# Fitting a helical minibinder to SIV Vpr

The helical face of Vpr, a protein of simian immunodeficiency virus, poses a problem of mixed chemistry. Aromatic and aliphatic side chains form a long, greasy strip, with acidic and other polar groups interspersed. A binder has to cover the hydrocarbon while leaving those polar groups either a partner or access to water.

Target sequence: MEQAPNDNGPQREPYTEWLLDILEEIKQEAVKHFPRPILQGVGNWVFTIYGDSWEGVQELIKILQRALFTHYRHGCIHSRIGS

Starting minibinder, 70 residues: MSASERRALRNALAYYKANKNFLKGVIRIVARLVRNRSGEIQRQYRRFKRKHLAQIARYERMIAEVEALL

Computed backbone of the complex, before any changes:
């Protein structure tokens, strides 16, 4: 069901404020641990990725991890060690 | 070990540590925010946690290996 006209219980766990809170806190956690150039590079794009479900949370994490890997791969370090 | 090889290992170390610490924080965030949610969300969270703990364990092993080389 797309939009629910009723706000009756139980909650459907839709794309809600708690999912937005998770996404925002994950972005802030990345700020603590990621080099600044990575954060500048993904900032705007990240705002278009979150969805209304766990898939959105997972996608944000994948995007941040790919950006982190890309930043450090300049010497092909990850692929060398990863192999 | 050459200077370029040492730089490469330091970059790998930084990558593994950043990824590990980020994922640990993510698990804490999600655990707190889903605590009072439905059983379906709890099941999704448990799968999420298992997956990322496995990644953290791999990164911890890689960190130890790189530190032994430096």
């Amino acid at each position: 069901m797309e939009q629910a006209p009723n706000d009756n219980g139980p909650q459907r766990e839709p794309y809600t404020e708690w999912l937005l809170d998770i996404l925002e806190e994950i972005k802030q956690e990345a700020v603590k641990h990621f080099p600044r150039p990575i954060l500048q590079g993904v900032g705007n794009w990240v705002f278009t990725i979150y969805g209304d479900s766990w898939e959105g949370v997972q996608e944000l994490i994948k995007i941040l991890q790919r950006a982190l890997f890309t930043h450090y791969r300049h010497g092909c370090i990850h692929s060398r060690i990863g192999s | 070990m050459s200077a370029s090889e040492r730089r490469a290992l330091r970059n790998a170390l930084a990558y593994y540590k950043a990824n590990k610490n980020f994922l640990k924080g993510v698990i804490r965030i999600v655990a707190r925010l889903v605590r009072n949610r439905s059983g379906e969300i709890q099941r999704q969270y448990r799968r999420f946690k298992r997956k990322h703990l496995a990644q953290i364990a791999r990164y911890e092993r890689m960190i130890a290996e790189v530190e032994a080389l430096l």

Every structure and every effect on binding here is a computed prediction, not a measurement.

The binder's first helix runs along the strip from target Tyr72 to Trp18, while its second helix meets target Trp18, Trp54 and Ile61. Each mutant is made from the best design so far, the baseline, and compared with it.

## Ala12→Phe

Binder Ala12, in the first helix, has no steady contact with Vpr. Phenylalanine is predicted to be tolerated, ranking about level, and the baseline stays. The ring rests against target Cys76, but covering this extra surface brings no evident benefit.

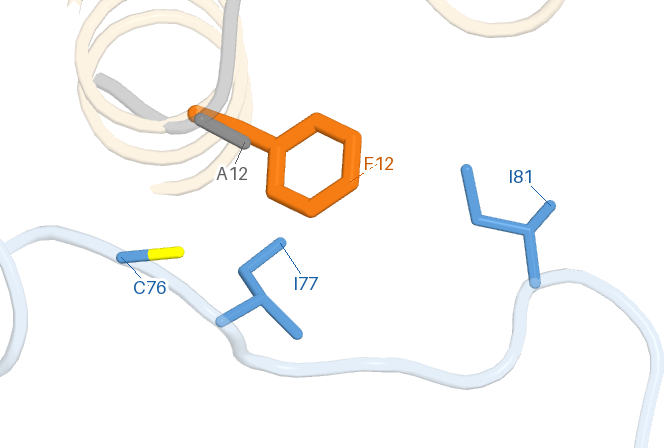
Ala12→Phe near target Cys76, Ile77 and Ile81, with the old side chain gray, the new one orange and target residues blue. Each close-up shows one of several predicted models, with close polar atoms joined by dashes; a bond that most other predictions lack is treated as absent in the text.

## Tyr15→Lys

Tyr15, in the binder's first helix, lies against target Leu68, Phe69 and Tyr72. The lysine mutant is predicted to bind far more weakly. Lysine reaches the same residues and hydrogen-bonds to target His78, but binder Ala14 and Ala18 lose their packing. A flexible, charged chain is probably a poor substitute for a broad ring on this hydrophobic patch.

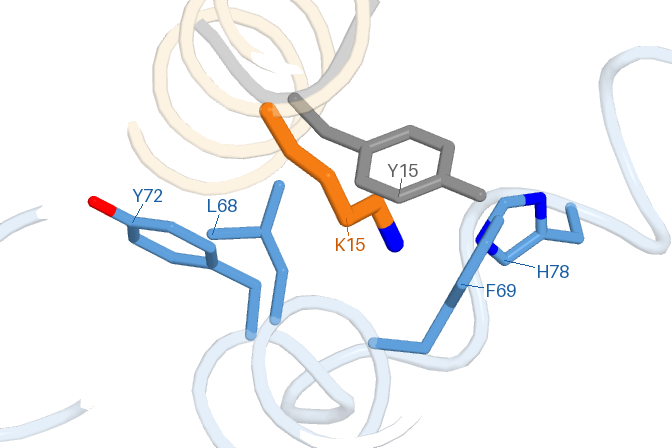
Tyr15→Lys with target Leu68, Phe69, Tyr72 and His78.

## Ala12→Met

Binder Ala12, which lacks a regular partner, now becomes methionine. This mutant ranks worse. The side chain only grazes target Cys76, and the binder shifts, losing contacts with target Glu29, Asp21 and Trp18. Since phenylalanine fits here, the shift seems a likelier cause than bulk alone.

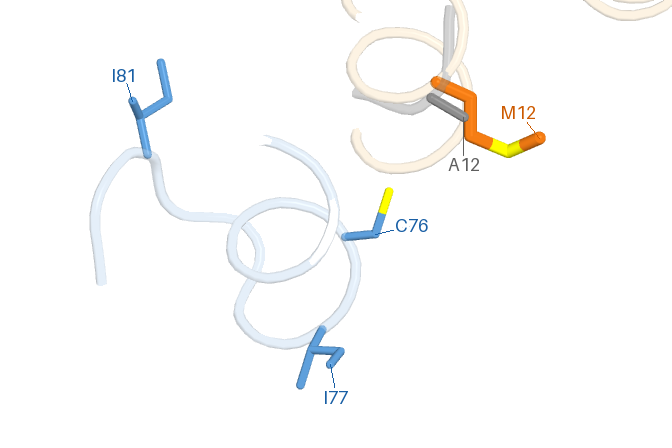
Ala12→Met with target Cys76, Ile77 and Ile81.

## Ala12→Tyr

Tyrosine gives the same unengaged binder position a ring and a hydroxyl. The mutant is about equal by the score, so alanine stays. Tyrosine hydrogen-bonds to the backbone of target Gly75 and Ile77 and also lies against Cys76 and Ile81. As with phenylalanine, a fuller set of contacts here does not make a better design.

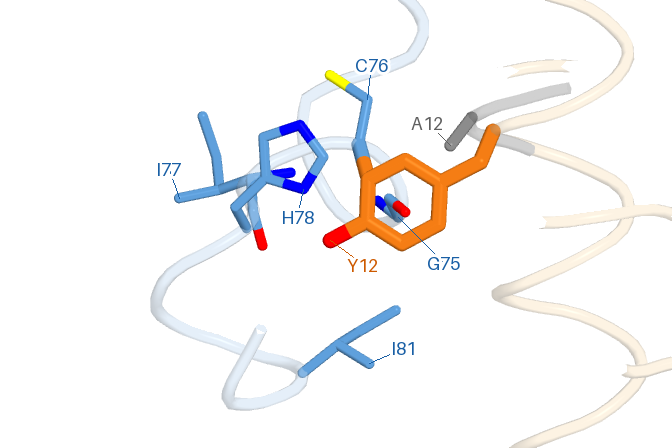
Ala12→Tyr with target Gly75, Cys76, Ile77, His78 and Ile81.

## Gln44→Lys

Gln44, in the binder's second helix, both touches and hydrogen-bonds to target Trp54. The lysine mutant is predicted to bind more tightly and becomes the baseline. It keeps the packing but gives up the hydrogen bond, so the contacts alone do not explain the gain. A positive charge may suit the electron-rich indole ring or the acidic character of this end of the site.

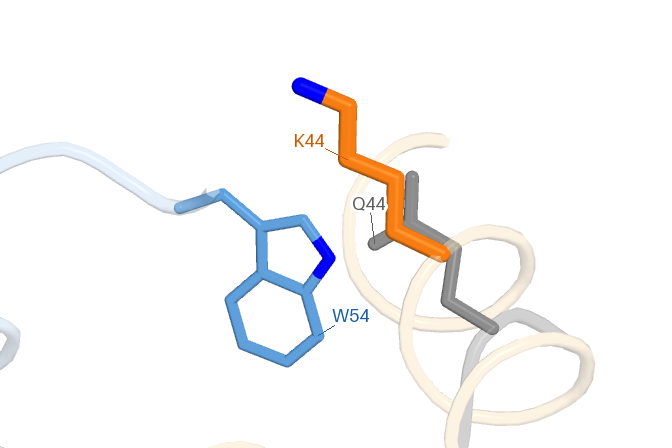
Gln44→Lys beside target Trp54.

## Asn19→Thr

Binder Asn19, in the first helix, hydrogen-bonds to target Gln65 and sits against it and Leu68. Threonine is predicted to be severely damaging. It scarcely reaches either residue, the hydrogen bond disappears, and neighboring binder Ala18 and Asn21 lose contacts too. The amide seems to supply a reach and geometry that a short, branched alcohol cannot.

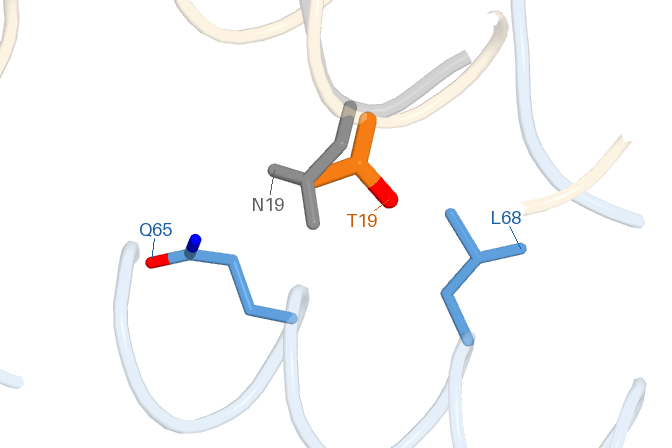
Asn19→Thr with target Gln65 and Leu68.

## Met62→Glu

Met62, in the binder's second helix, makes no consistent contact in the baseline. Glutamate leaves the ranking essentially unchanged and is not adopted. It finds no steady partner either, which probably explains why so different a side chain matters so little.

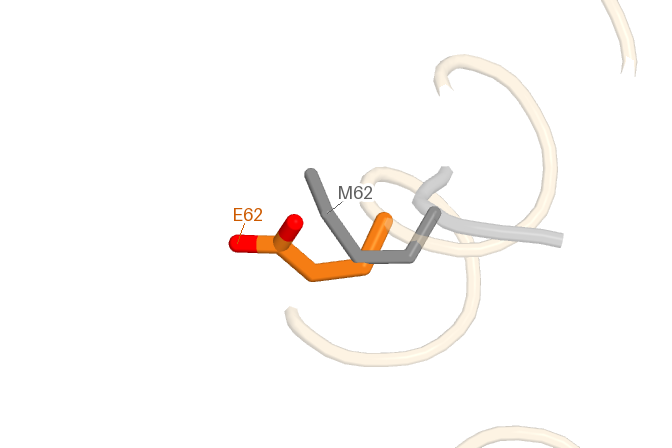
Met62→Glu, with no target residue close enough to be drawn.

## Ser4→Ala

Binder Ser4 lies near the start of the first helix, without a stable hold on Vpr. Alanine is predicted to be tolerated, with no advantage, and serine stays. A backbone hydrogen bond to target Arg80 appears, perhaps too peripheral to count for much.

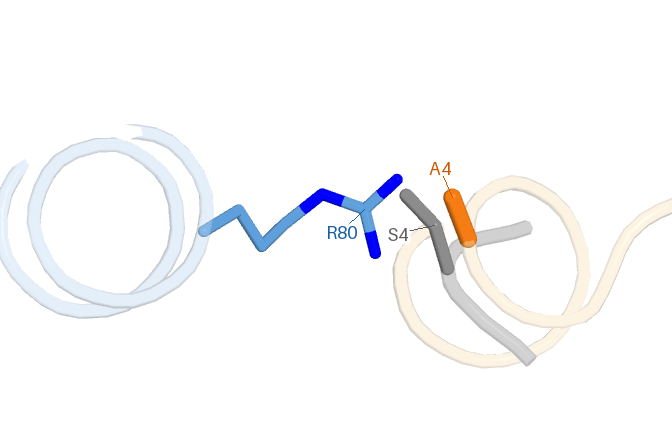
Ser4→Ala beside target Arg80.

## Lys44→Glu

This mutation reverses the charge of binder Lys44, which leans on target Trp54. The mutant is inferior by the score, and lysine stays. Glutamate still touches the indole, as glutamine and lysine do. With that contact common to all three, charge is a plausible reason for lysine's lead.

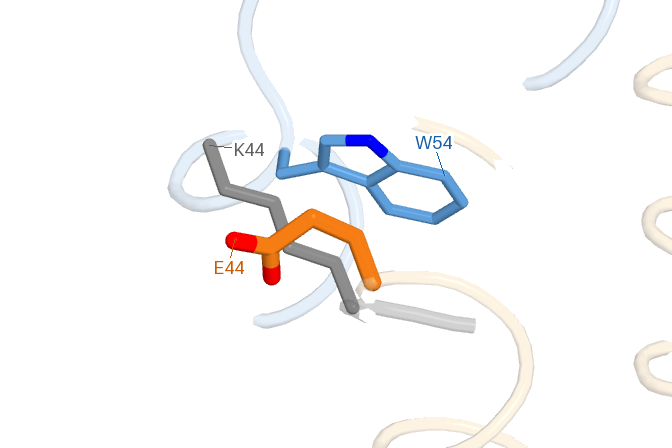
Lys44→Glu beside target Trp54.

## Tyr15→Val

Valine puts a small hydrophobic group where binder Tyr15 covers target Leu68, Phe69 and Tyr72. Predicted binding is weaker. Those residues remain in contact, but binder Ala14 and Ala18 lose their packing and Asn19 loses its hydrogen bond to target Gln65. As with lysine, removing the ring seems to change how this stretch of helix sits.

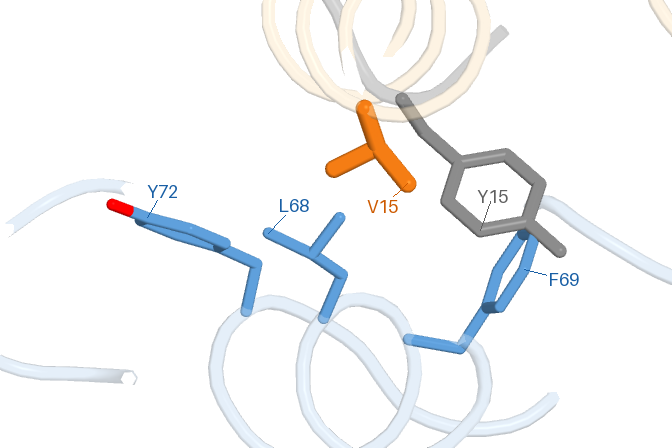
Tyr15→Val with target Leu68, Phe69 and Tyr72.

## Phe22→Ser

Phe22, midway along the binder's first helix, occupies a pocket formed by target Ile26, Glu29, Ala30, His33, Phe34 and Leu64. The serine mutant ranks far worse. The binder can no longer be placed with confidence, so its contacts should not be interpreted. A small polar group presumably cannot replace the ring as a central anchor.

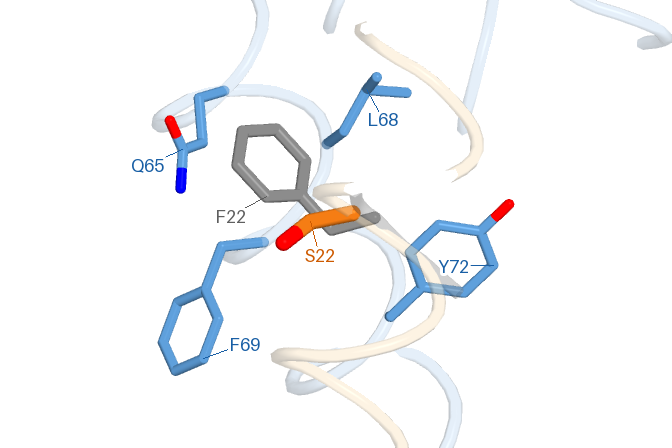
Phe22→Ser with the old binder overlaid on the mutant, showing target Gln65, Leu68, Phe69 and Tyr72.

## Ala14→Val

The methyl group of binder Ala14, in the first helix, meets target Tyr72. Valine is predicted to be damaging. It keeps that contact, but farther along, binder Arg28 loses a salt bridge to target Glu29 and binder Val30 leaves target Trp54. The branched side chain may nudge the helix, and it is also less suited to helices than alanine.

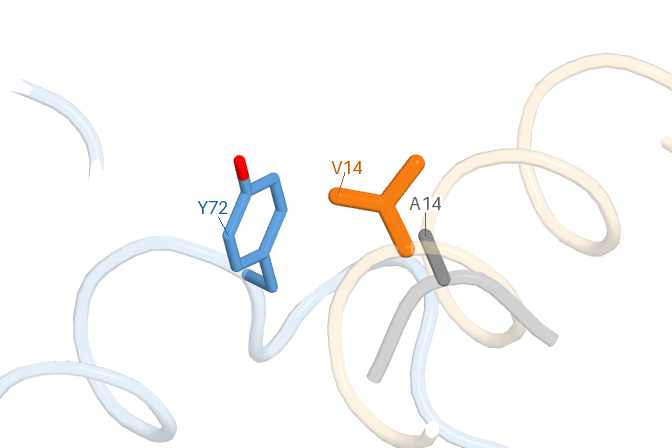
Ala14→Val beside target Tyr72.

## Tyr15→Phe

This mutation removes only the hydroxyl from binder Tyr15, the residue lying on target Leu68, Phe69 and Tyr72. The mutant ranks worse. Phenylalanine keeps all those partners, so the contacts offer no clear explanation. Taken with lysine and valine, it suggests that both ring and hydroxyl matter, although no hydrogen bond from that hydroxyl to Vpr is seen.

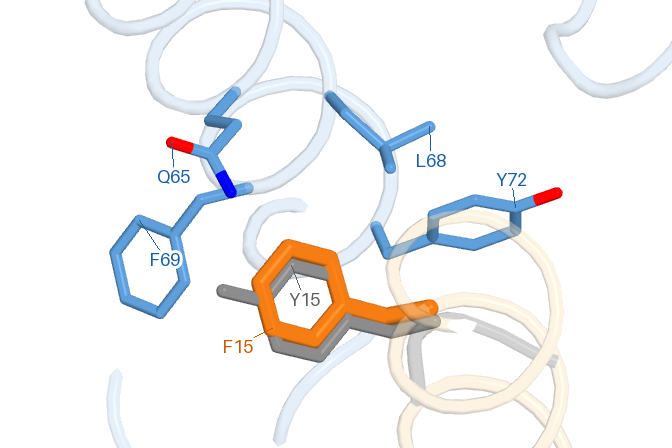
Tyr15→Phe with target Gln65, Leu68, Phe69 and Tyr72.

## Val26→Ala

Binder Val26, a helical turn beyond Phe22, touches target Ile26. Alanine is about equivalent by the score, and valine is retained. The smaller residue only brushes target Ile26, Glu29 and Ile61, while binder Phe22 trades contact with target His33 for Ile61. That adjustment may compensate for the lost bulk.

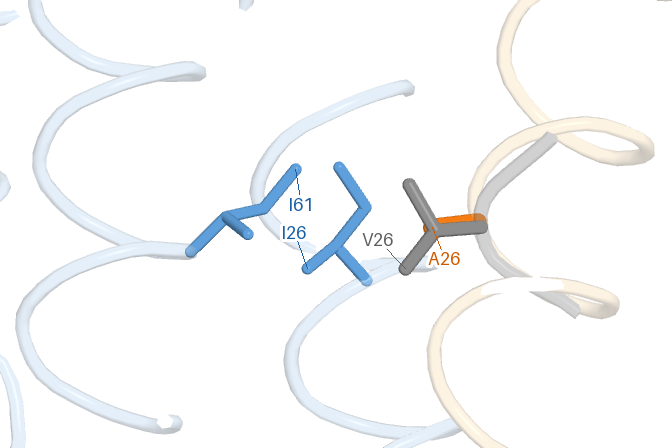
Val26→Ala with target Ile26 and Ile61.

## Leu33→Ile

Late in the first helix, binder Leu33 rests on target Asp21 and Ile22. Its isomer isoleucine is slightly superior by the score and joins Lys44 in the baseline. It keeps both partners and adds target Trp18, while a close approach between binder Lys51 and target Lys62 disappears. Either better packing or less repulsion could account for the small gain.

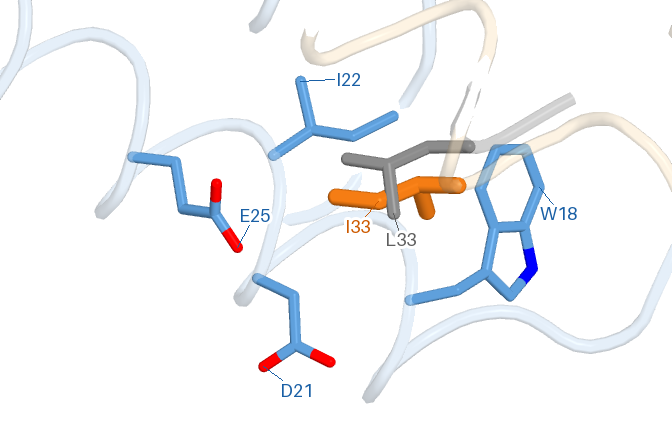
Leu33→Ile with target Trp18, Asp21, Ile22 and Glu25.

## Asn11→Tyr

Binder Asn11, in the first helix, makes only glancing contact with target Tyr72, Gly75 and Cys76. The tyrosine mutant is predicted to bind more weakly. Its ring settles against target Tyr72 and Gly75, and binder Ser4 and Ala8 gain contacts near the target's C-terminus. These additions leave the decline unexplained.

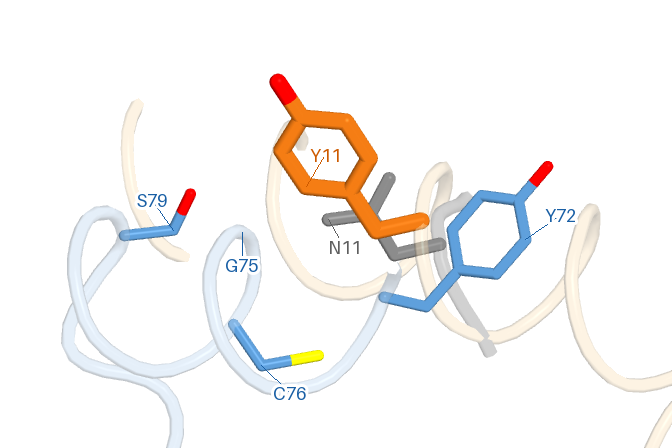
Asn11→Tyr with target Tyr72, Gly75, Cys76 and Ser79.

## Asn19→Val

Valine replaces binder Asn19, which hydrogen-bonds to target Gln65 and touches Leu68. The result is inferior by the score. Valine lies against both residues, but its side chain cannot hydrogen-bond, and distant binder Ile33 and Arg37 lose target Trp18. Threonine and valine both lack the amide and both branch close to the backbone, so either feature could contribute.

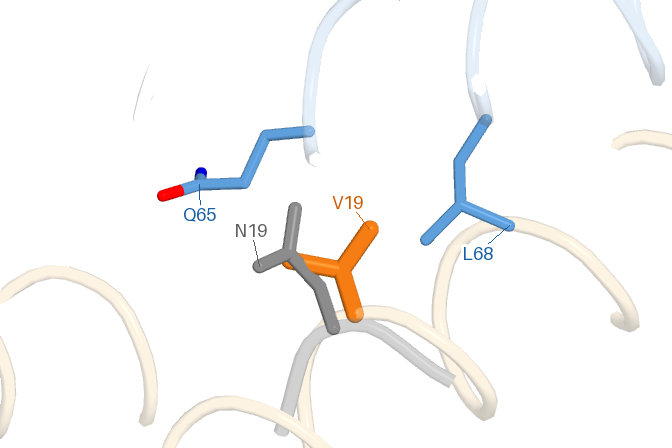
Asn19→Val with target Gln65 and Leu68.

## Phe22→Tyr

Here binder Phe22 gains a hydroxyl within its pocket between target Ile26, Phe34 and Leu64. The mutation is predicted to be damaging. The ring keeps its partners and adds a hydrogen bond to the backbone of target Ile26, while binder Arg28 loses its salt bridge to target Glu29. Burying the hydroxyl may cost more than the new bond repays.

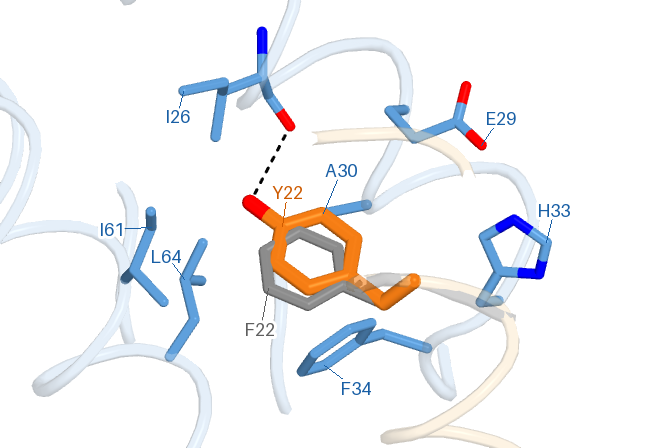
Phe22→Tyr with target Ile26, Glu29, Ala30, His33, Phe34, Ile61 and Leu64.

## Ala18→Thr

Binder Ala18, in the first helix between Tyr15 and Phe22, contacts target Leu68. Threonine ranks slightly better and is carried forward. It keeps Leu68 and reaches target His33 and Phe34, while binder Asn21 and Phe22 relinquish His33. The modestly larger side chain probably fills spare room at the pocket's edge.

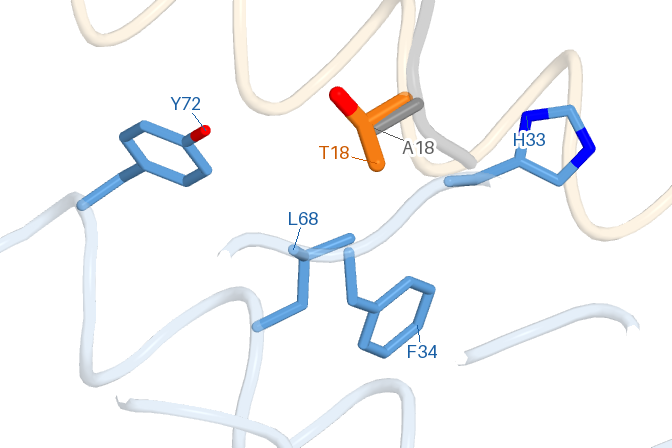
Ala18→Thr with target His33, Phe34, Leu68 and Tyr72.

## The design with Gln44→Lys, Leu33→Ile and Ala18→Thr

The best design carries these three mutations. It ranks far better than the starting binder, and its interface is predicted with confidence.

Final sequence: MSASERRALRNALAYYKTNKNFLKGVIRIVARIVRNRSGEIQRKYRRFKRKHLAQIARYERMIAEVEALL

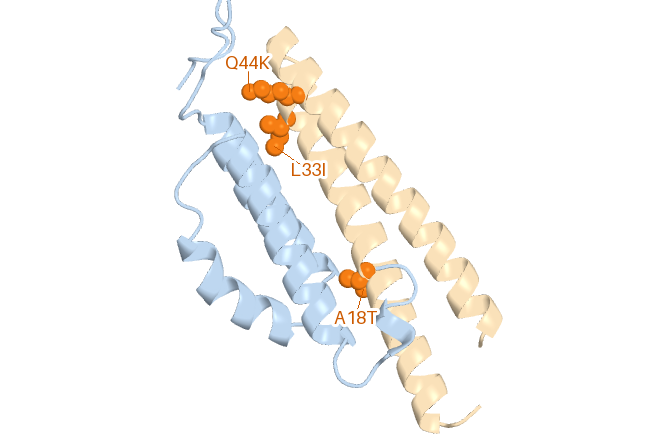
The final complex, with Vpr pale blue, the binder pale orange and the side chains that differ from the start as orange spheres.

## What Vpr wants from a binder

The predictions favor an interface carried by binder positions 15, 19 and 22, on one face of the first helix. Position 22 does best with phenylalanine, in the pocket around target Ile26, Phe34 and Leu64. Position 15 prefers tyrosine over target Leu68, Phe69 and Tyr72, and position 19 prefers asparagine, hydrogen-bonded to target Gln65. The two aromatics are not interchangeable: adding a hydroxyl at 22 or removing it at 15 lowers the ranking.

Around that core, the predictions favor lysine at binder position 44 against target Trp54 and, more mildly, isoleucine at 33 beside target Trp18 and threonine at 18 beside target His33 and Phe34. Binder position 14 is better as alanine than valine, whereas 4, 26 and 62 accept the replacements tried.

The changes to avoid, on these predictions, are stripping either aromatic anchor, putting a short branched residue at binder position 19, and reversing the charge at 44. Larger side chains at binder positions 11 and 12, facing the target's C-terminal stretch, are neutral at best, even when they add packing or hydrogen bonds.